User: The target is a GNAT family acetyltransferase from Geomicrobium: MYDVVIIRDVKLQDLVSIINHKKQVLRENAAFMGRTLDEWKIDVSVETAWLRQHLQPGSCMFVAIYDGQVIGMLGFLRNERARYKHGGMMGMSIQEHFTGQGIGKKLLTEFLKWAEAEEGLEKVSLEVYASNKRAISLYDKFGFLEDARVEKLRKEADGSYVDDVHMSYFPKKLTVSNRQN

The starting design is a 71-residue minibinder: MTEEERRFLEVMRKVFDEFMKENGLSGDFRDRIENDPSFATIIKVAFEIYLEGGDMQTAANNLRQYLKSQL

Folding the sequences together gives this model.
């Protein structure tokens, strides 16, 4: 069963499958938060531009493929401004049916391998809902450290609040240890 | 419009026609899809896939996948 999920670099041809994946994740989140899909619509032009950003040098995206379809993804967008280009923002999503099967670990493994090799990249940042304990635990195990917590960052349509946790990873870039000679 | 682009669009139109026939779809489906701005974007992306070393079949598959998602 686990051998049928493939992890690879994203391609432009994945666009429609990525849009379908995002719709499925949003559908799952809307049901969980008491929202309906009627409150938002996916704009294909916006999603296309967003995908293209990940294809630029310094950025990346990995996709998890099951039966020819994207069922998970991890994207990283490098910051563009000169004082911030040493870092970027990461995001990951996996369809609920496929959670708990090690796919997030596989995506992170591939991404952090890329991040360690990527010239000039010194900081990977992410935001995650404080309530998402499983994701936070996974990021912690991969060496992400909490930077900040933002209370009541978002107010959902049902009136509830969501806190955000900010975490960072610092690629080691072949750091030389002091050997006492 | 280039001759290559025009021939590409003719193939995409045939793919759309075949998809409709295979799925028993009416002109209402075509009207809904073609009046959605997303369709123009999907066609543009399919053409770029074709130009960037993808073959016509890969571009056609991209369109079919989109149409299937609209059922």
């Amino acid at each position: 069963m686990y051998d049928v999920v493939i992890i690879r670099d994203v391609k432009l041809q994945d666009l429609v499958s990525i849009i379908n994946h995002k719709k499925q994740v949003l559908r799952e989140n809307a049901a969980f938060m008491g929202r309906t899909l009627d409150e938002w619509k996916i704009d294909v032009s916006v999603e296309t531009a967003w995908l293209r950003q990940h294809l630029q040098p310094g950025s990346c995206m990995f996709v998890a493929i099951y039966d020819g379809q994207v069922i998970g993804m991890l994207g990283f967008l490098r910051n563009e401004r000169a004082r911030y280009k040493h870092g970027g923002m990461m995001g990951m999503s996996i369809q609920e049916h496929f959670t708990g099967q090690g796919i997030g670990k596989k995506l992170l493994t591939e991404f952090l391998k890329w991040a360690e090799a990527e010239e000039g990249l010194e900081k990977v940042s992410l935001e995650v809902y404080a309530s998402n304990k499983r994701a936070i635990s996974l990021y912690d195990k991969f060496g992400f450290l909490e930077d900040a917590r933002v209370e009541k960052l978002r107010k959902e349509a049902d009136g509830s609040y969501v806190d955000d946790v900010h975490m960072s990873y610092f690629p080691k870039k072949l750091t030389v240890s002091n050997r006492q000679n | 419009m280039t001759e290559e682009e025009r021939r590409f669009l003719e193939v995409m139109r045939k793919v759309f026609d075949e998809f409709m026939k295979e799925n028993g779809l009416s002109g209402d489906f075509r009207d809904r899809i073609e009046n959605d701005p997303s369709f123009a974007t999907i066609i543009k992306v399919a053409f770029e896939i074709y130009l960037e070393g993808g073959d016509m079949q890969t571009a056609a598959n991209n369109l079919r996948q989109y149409l299937k998602s609209q059922l």

Where do they meet?

Model: Binder helices 3 and 4 cover a hydrophobic patch formed by target Leu12, Leu15, Val16 and Val44, with polar contacts to target Gln13, Ser45, Arg52 and Gln69. Every structure and binding outcome here comes from computation rather than measurement.

User: Binder Gln65 and Tyr66 both rest on target Val16, and Gln65 hydrogen-bonds to target Gln69. Is the Gln65Leu, Tyr66Trp mutant a predicted upgrade or downgrade?

Model: A predicted upgrade, so it becomes the baseline, the design that further replacements are made on and compared with. Leu65 gives up the hydrogen bond and lies against target Val16 and Ser17, while Trp66 stays on Val16. More hydrophobic cover for that valine probably helps, though neither replacement can be credited alone.

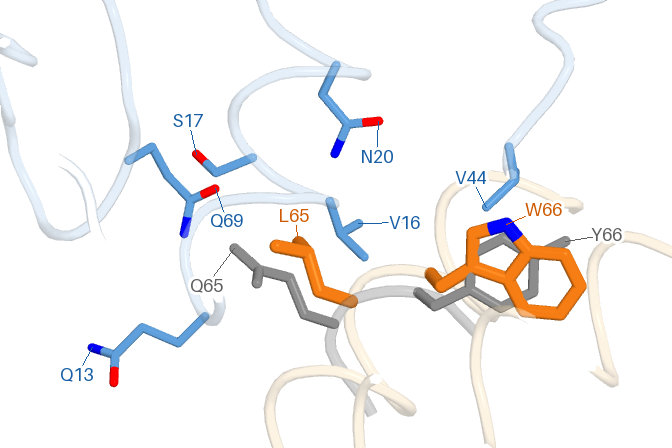
Gln65Leu and Tyr66Trp near target Val16, Ser17 and Gln69, with old side chains gray, new ones orange and target residues blue. Here and below, any dashes link polar atoms that lie close in one sampled model; only those that persist from model to model count as bonds in the text.

User: Binder Glu48 forms a salt bridge with target Arg52, and Leu65 touches target Val16 and Ser17. Assume Glu48Ser and Leu65Lys are introduced. Is binding predicted to drop?

Model: Yes, it is predicted to drop sharply, and no reliable bound arrangement emerges. Serine cannot supply the negative charge and lysine brings a charge beside a hydrophobic surface, so either could be responsible.

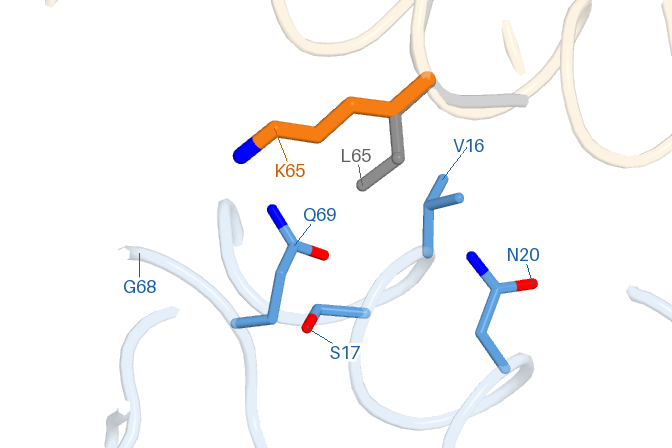
Leu65Lys laid onto the earlier pose, near target Val16, Ser17 and Gln69.

User: Explain what Leu65Ile alone does, at that same contact with target Val16 and Ser17.

Model: It impairs predicted binding. Ile65 keeps target Val16 but loses Ser17. Isoleucine branches closer to the backbone than leucine, which suggests that shape matters here as well as hydrophobicity.

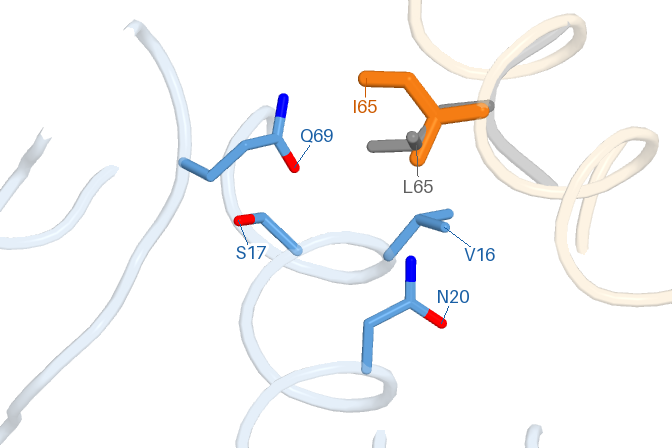
Leu65Ile beside target Val16 and Ser17.

User: Binder Glu48 pairs with target Arg52, while binder Gln70 has no stable target contact. Is Glu48Asp with Gln70Met an upgrade or a downgrade?

Model: Neither; the prediction is a sideways move, and the baseline stays. Asp48 still bridges to target Arg52, and Met70 finds no lasting partner. A shorter acid appears sufficient to keep the charge pair.

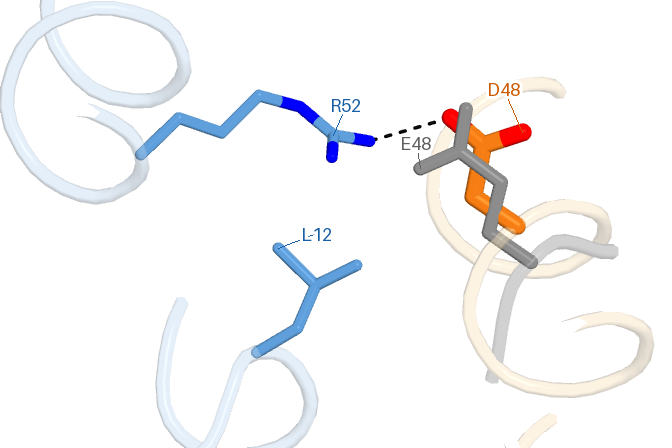
Glu48Asp near target Leu12 and Arg52.

User: Binder Ser38 sits against target Val44, and binder Asn62 hydrogen-bonds to the backbone of target Gln13. With Ser38Met and Asn62Leu, is binding expected to fall?

Model: Yes, a large fall is expected, with no dependable placement of the binder. Leucine's side chain cannot make that hydrogen bond, and methionine may crowd its site, but their effects cannot be separated.

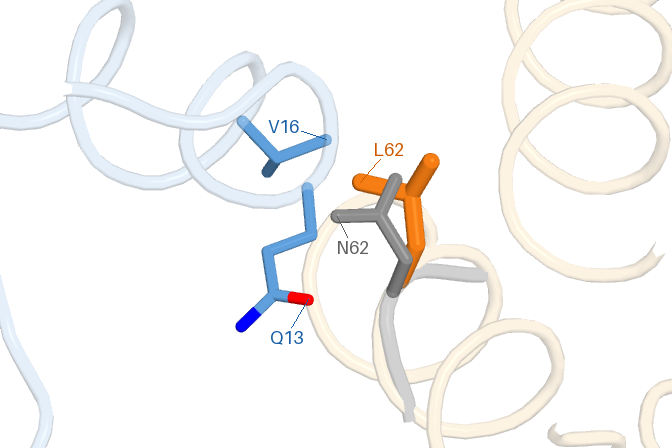
Asn62Leu laid onto the earlier pose, beside target Gln13 and Val16.

User: Explain what Ser38Asn does, replacing the serine that touches target Val44.

Model: It enhances predicted binding and joins the baseline. Asn38 keeps that contact and adds hydrogen bonds to the backbone of target Ile42 and Val44. Binder Thr41 meanwhile trades its hydrogen bond to target Ser45 for simple packing. The amide likely helps by reaching backbone groups that the shorter serine misses.

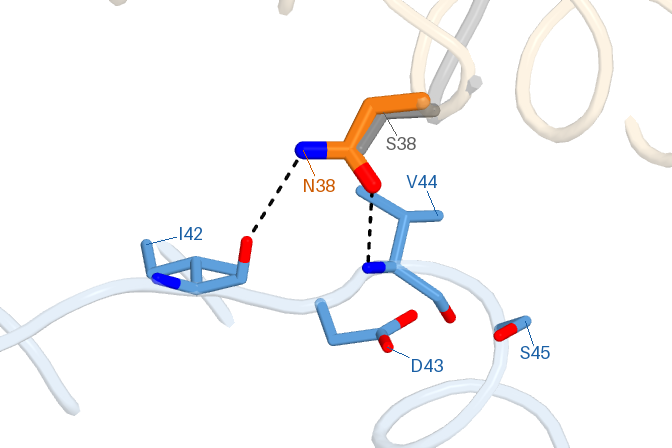
Ser38Asn near target Ile42, Asp43, Val44 and Ser45.

User: Binder Thr41 now lies against target Val44 and Ser45. Is Thr41Trp an upgrade or a downgrade?

Model: A predicted downgrade. Trp41 touches the same residues, and binder Trp66 gains target Val44, so the contacts don't explain the loss. The large ring may fit poorly in a space suited to threonine.

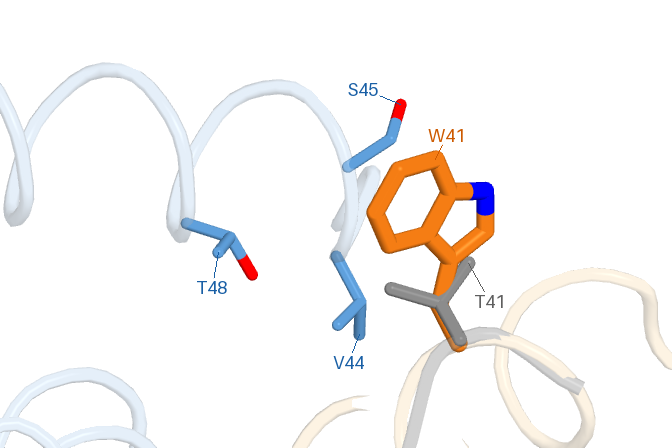
Thr41Trp beside target Val44, Ser45 and Thr48.

User: The binder's own Ile42 also leans on target Val44. Assume Ile42Ala is introduced. Is binding predicted to drop?

Model: Yes, it is predicted to drop. Ala42 only grazes target Val44, and binder Val45 loses target Leu12. Binder Glu52 gains a salt bridge to target Arg52 and Trp66 reaches target Val44, but these apparently cannot make up for the lost hydrophobic packing.

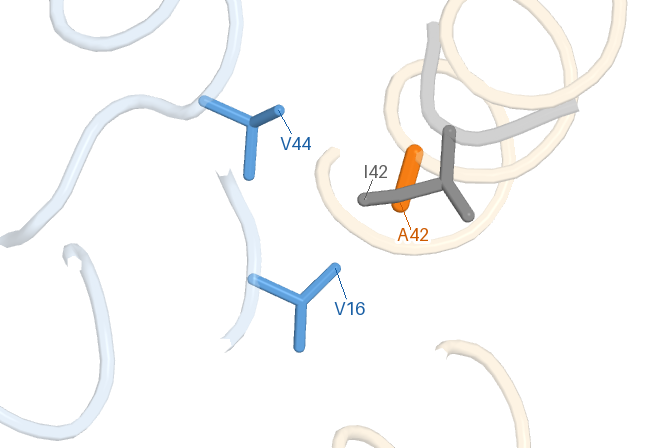
Ile42Ala near target Val16 and Val44.

User: Neither Phe39 nor Gly53 in the binder touches the target consistently. Explain what Phe39Tyr and Gly53Thr do together.

Model: They enhance modelled binding, and both enter the baseline. Tyr39 still lacks a steady partner, Thr53 brushes target Gln13, and binder Asn62 now packs against that glutamine too. A snugger fit around Gln13 is plausible, but these small changes don't establish the cause or which replacement matters.

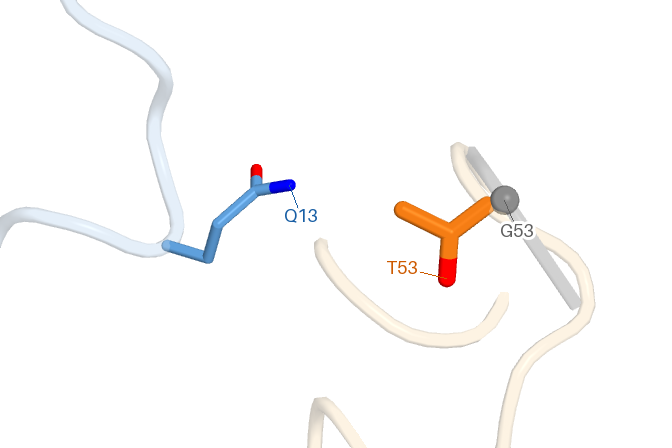
Gly53Thr beside target Gln13.

User: Binder Asp17, in helix 1, has no regular contact with the target. Is Asp17Gly an upgrade or a downgrade?

Model: Neither; computed binding is about level, so Asp17 stays. Gly17 is also away from the interface, while binder Asn62 shifts its packing from target Gln13 to Val16. This remote position seems to matter little.

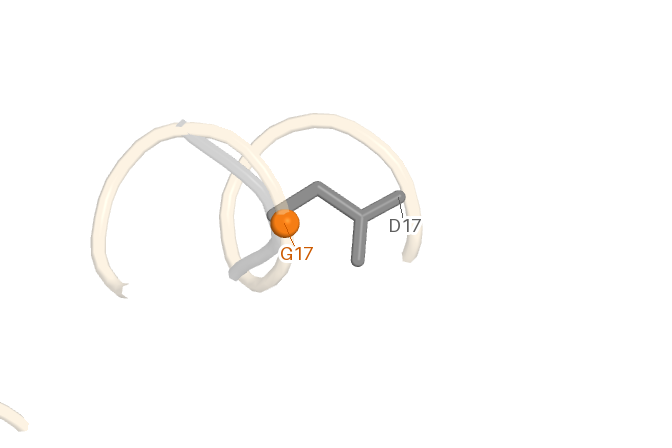
Asp17Gly, with no target residue close enough to draw.

User: Binder Glu52 only skims target Leu12. Assuming Glu52Leu, is binding predicted to drop?

Model: No, it is predicted to stay level, and the baseline is unchanged. Leu52 also just skims target Leu12, although binder Glu48 gains contact there. The position is probably too peripheral for a hydrophobic side chain to bury much surface.

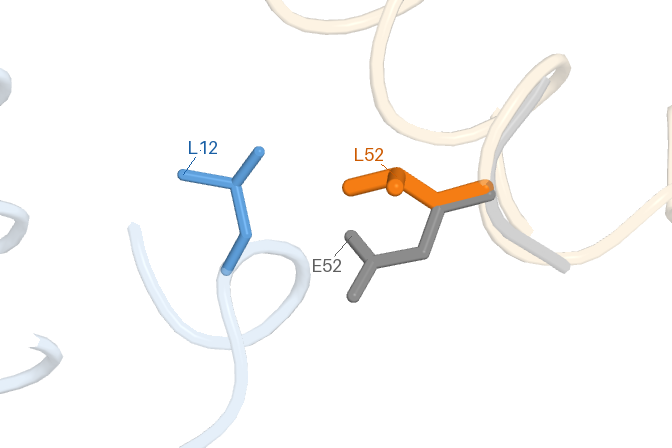
Glu52Leu near target Leu12.

User: Binder Glu48 bridges to target Arg52, and Leu65 currently touches target Val16, Ser17 and Gln69. Explain what Glu48Lys with Leu65Ile does.

Model: The pair severely impairs predicted binding, leaving no trustworthy pose. Leu65Ile alone costs less on an earlier baseline, so the charge reversal probably adds to the damage by turning attraction to target Arg52 into repulsion.

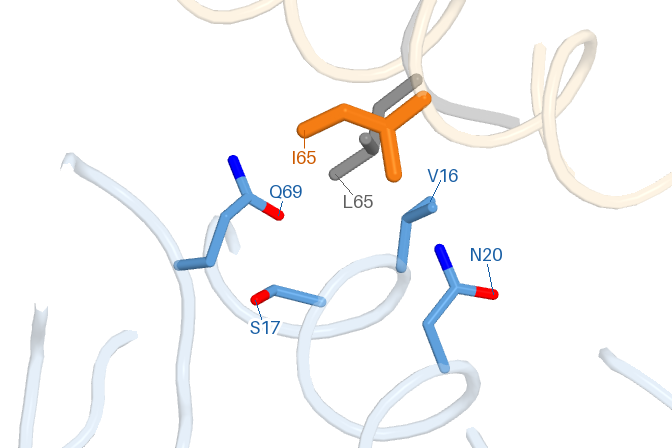
Leu65Ile near target Val16, Ser17 and Gln69.

User: Binder Val45 nestles against target Leu12 and Leu15, near Glu48's bridge to target Arg52. Is Val45Leu with Glu48Ala an upgrade or a downgrade?

Model: A downgrade in predicted binding. Leu45 keeps both leucines, but Ala48 hardly reaches target Arg52, and binder Asn62 loses its packing against target Gln13. The missing salt bridge is a likely cause, though the larger Leu45 may contribute.

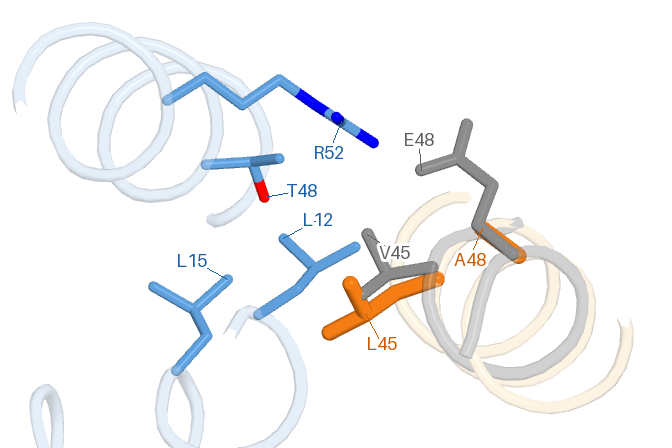
Val45Leu and Glu48Ala near target Leu12, Leu15, Thr48 and Arg52.

User: Binder Asn38 bonds to the target backbone at Ile42 and Val44, and Asn62 does so at Gln13. Binder Ile49 touches target Leu12 and Gln13, while Lys21 has no stable partner. Assume Lys21Ser, Asn38Glu, Ile49Leu and Asn62Leu are introduced. Is binding expected to drop?

Model: Yes, it is expected to drop steeply, and the binder shifts position. Glu38 sits near the like charge of target Asp43, Leu49 keeps only target Leu12, Leu62 meets target Val44, and Ser21 remains uninvolved. Binder Thr41 loses its contacts, binder Val45 moves from target Leu12 to Thr48, and binder Glu52 picks up target Leu12 and Arg52. Repulsion and lost backbone hydrogen bonds plausibly combine to unseat the binder.

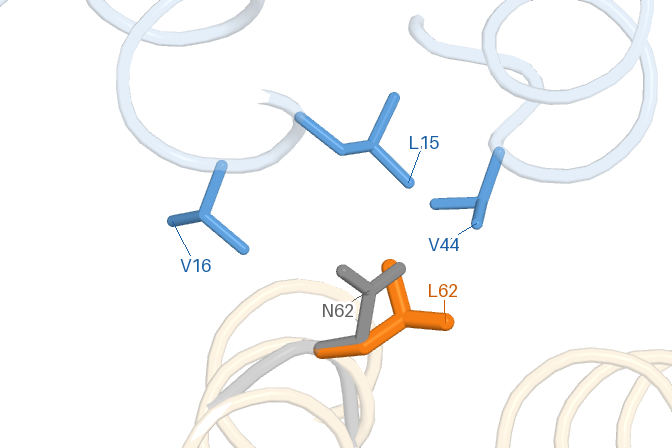
Asn62Leu near target Leu15, Val16 and Val44, with the old binder laid onto the new pose.

User: Binder Ile49 covers target Leu12 and Gln13, and Trp66 covers target Val16. Explain what Ile49Tyr with Trp66Leu does.

Model: It greatly impairs computed binding, and the complex is too uncertain to assign contacts. Tyrosine may be too bulky at 49, leucine may cover too little at 66, or both.

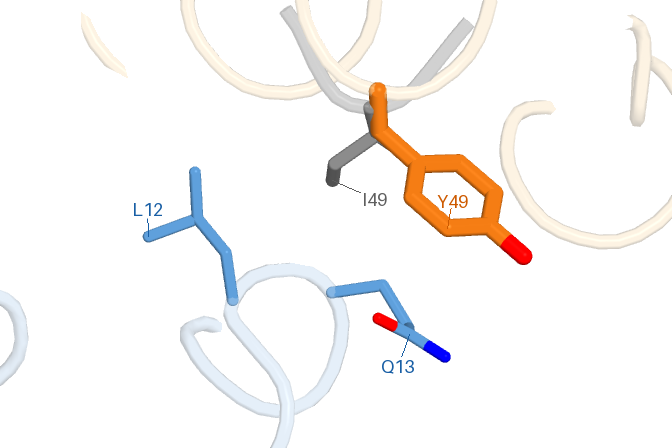
Ile49Tyr beside target Leu12 and Gln13.

User: Binder Thr41 touches target Val44 and Ser45, Ile49 touches target Leu12 and Gln13, Thr58 touches target Gln13, and Lys21 has no lasting contact. Is the Lys21Ala, Thr41Val, Ile49Val, Thr58Ile mutant an upgrade or a downgrade?

Model: A predicted upgrade, and all four pass into the baseline. Val41, Val49 and Ile58 keep the same partners, and Ala21 still has none. Exchanging threonines for hydrophobic side chains may make these surfaces easier to bury, since no hydroxyl has to shed water, but no single replacement is isolated.

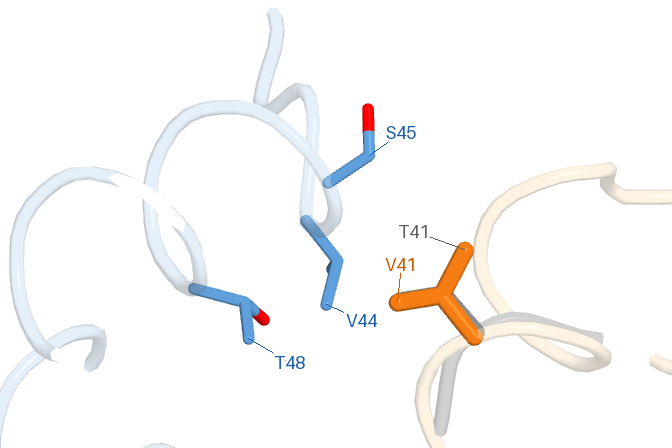
Thr41Val near target Val44, Ser45 and Thr48.

User: Binder Val41, Val49 and Ile58 hold those contacts, while Glu48 touches target Leu12 and pairs with target Arg52. With Val41Asn, Glu48Gln, Val49His and Ile58Tyr, is binding predicted to drop?

Model: Yes, it is predicted to drop a long way, with no convincing bound pose. This mutant removes the acid and puts more polar or bulkier groups at three packing positions, any of which could hurt.

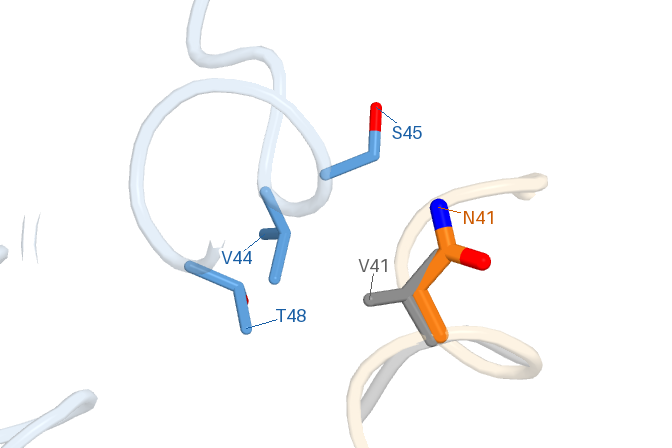
Val41Asn laid onto the earlier pose, near target Val44, Ser45 and Thr48.

User: Which design is best overall?

Model: The baseline carrying Lys21Ala, Ser38Asn, Phe39Tyr, Thr41Val, Ile49Val, Gly53Thr, Thr58Ile, Gln65Leu and Tyr66Trp. It is predicted to bind far better than the start, with a confidently modelled interface.

Its sequence is: MTEEERRFLEVMRKVFDEFMAENGLSGDFRDRIENDPNYAVIIKVAFEVYLETGDMQIAANNLRLWLKSQL

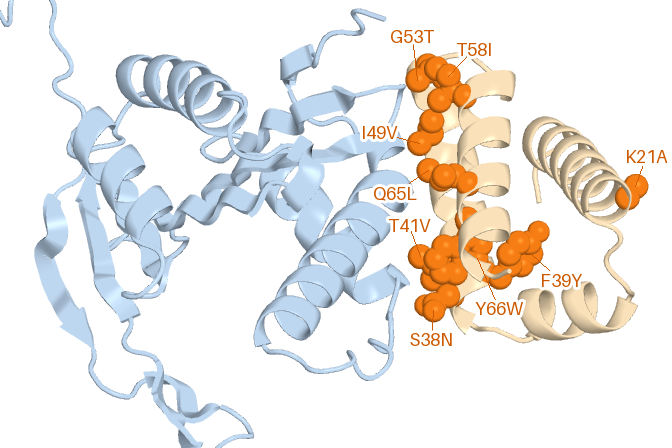
The whole final complex, with the target pale blue, the binder pale orange and side chains that differ from the start as orange spheres.

User: What does this target want from a binder?

Model: The predictions favor compact hydrophobic side chains along binder helix 3: Val41 and Ile42 on target Val44, Val45 on target Leu12 and Leu15, and Val49 on target Leu12 and Gln13. From helix 4, they favor Ile58 on target Gln13, with Leu65 and Trp66 over target Val16, although several of these choices are supported only in combination.

Around that patch, they favor polar anchors: binder Asn38 and Asn62 bonding to the target backbone, and an acid at 48, glutamate or aspartate, facing target Arg52.

They argue against tryptophan at binder position 41, alanine at 42 and isoleucine at 65. With less certainty, because the evidence comes from combined replacements, they also discourage removing or reversing the charge at 48, placing an acid at 38 near target Asp43, putting a ring at 49, and giving up the amide at 62.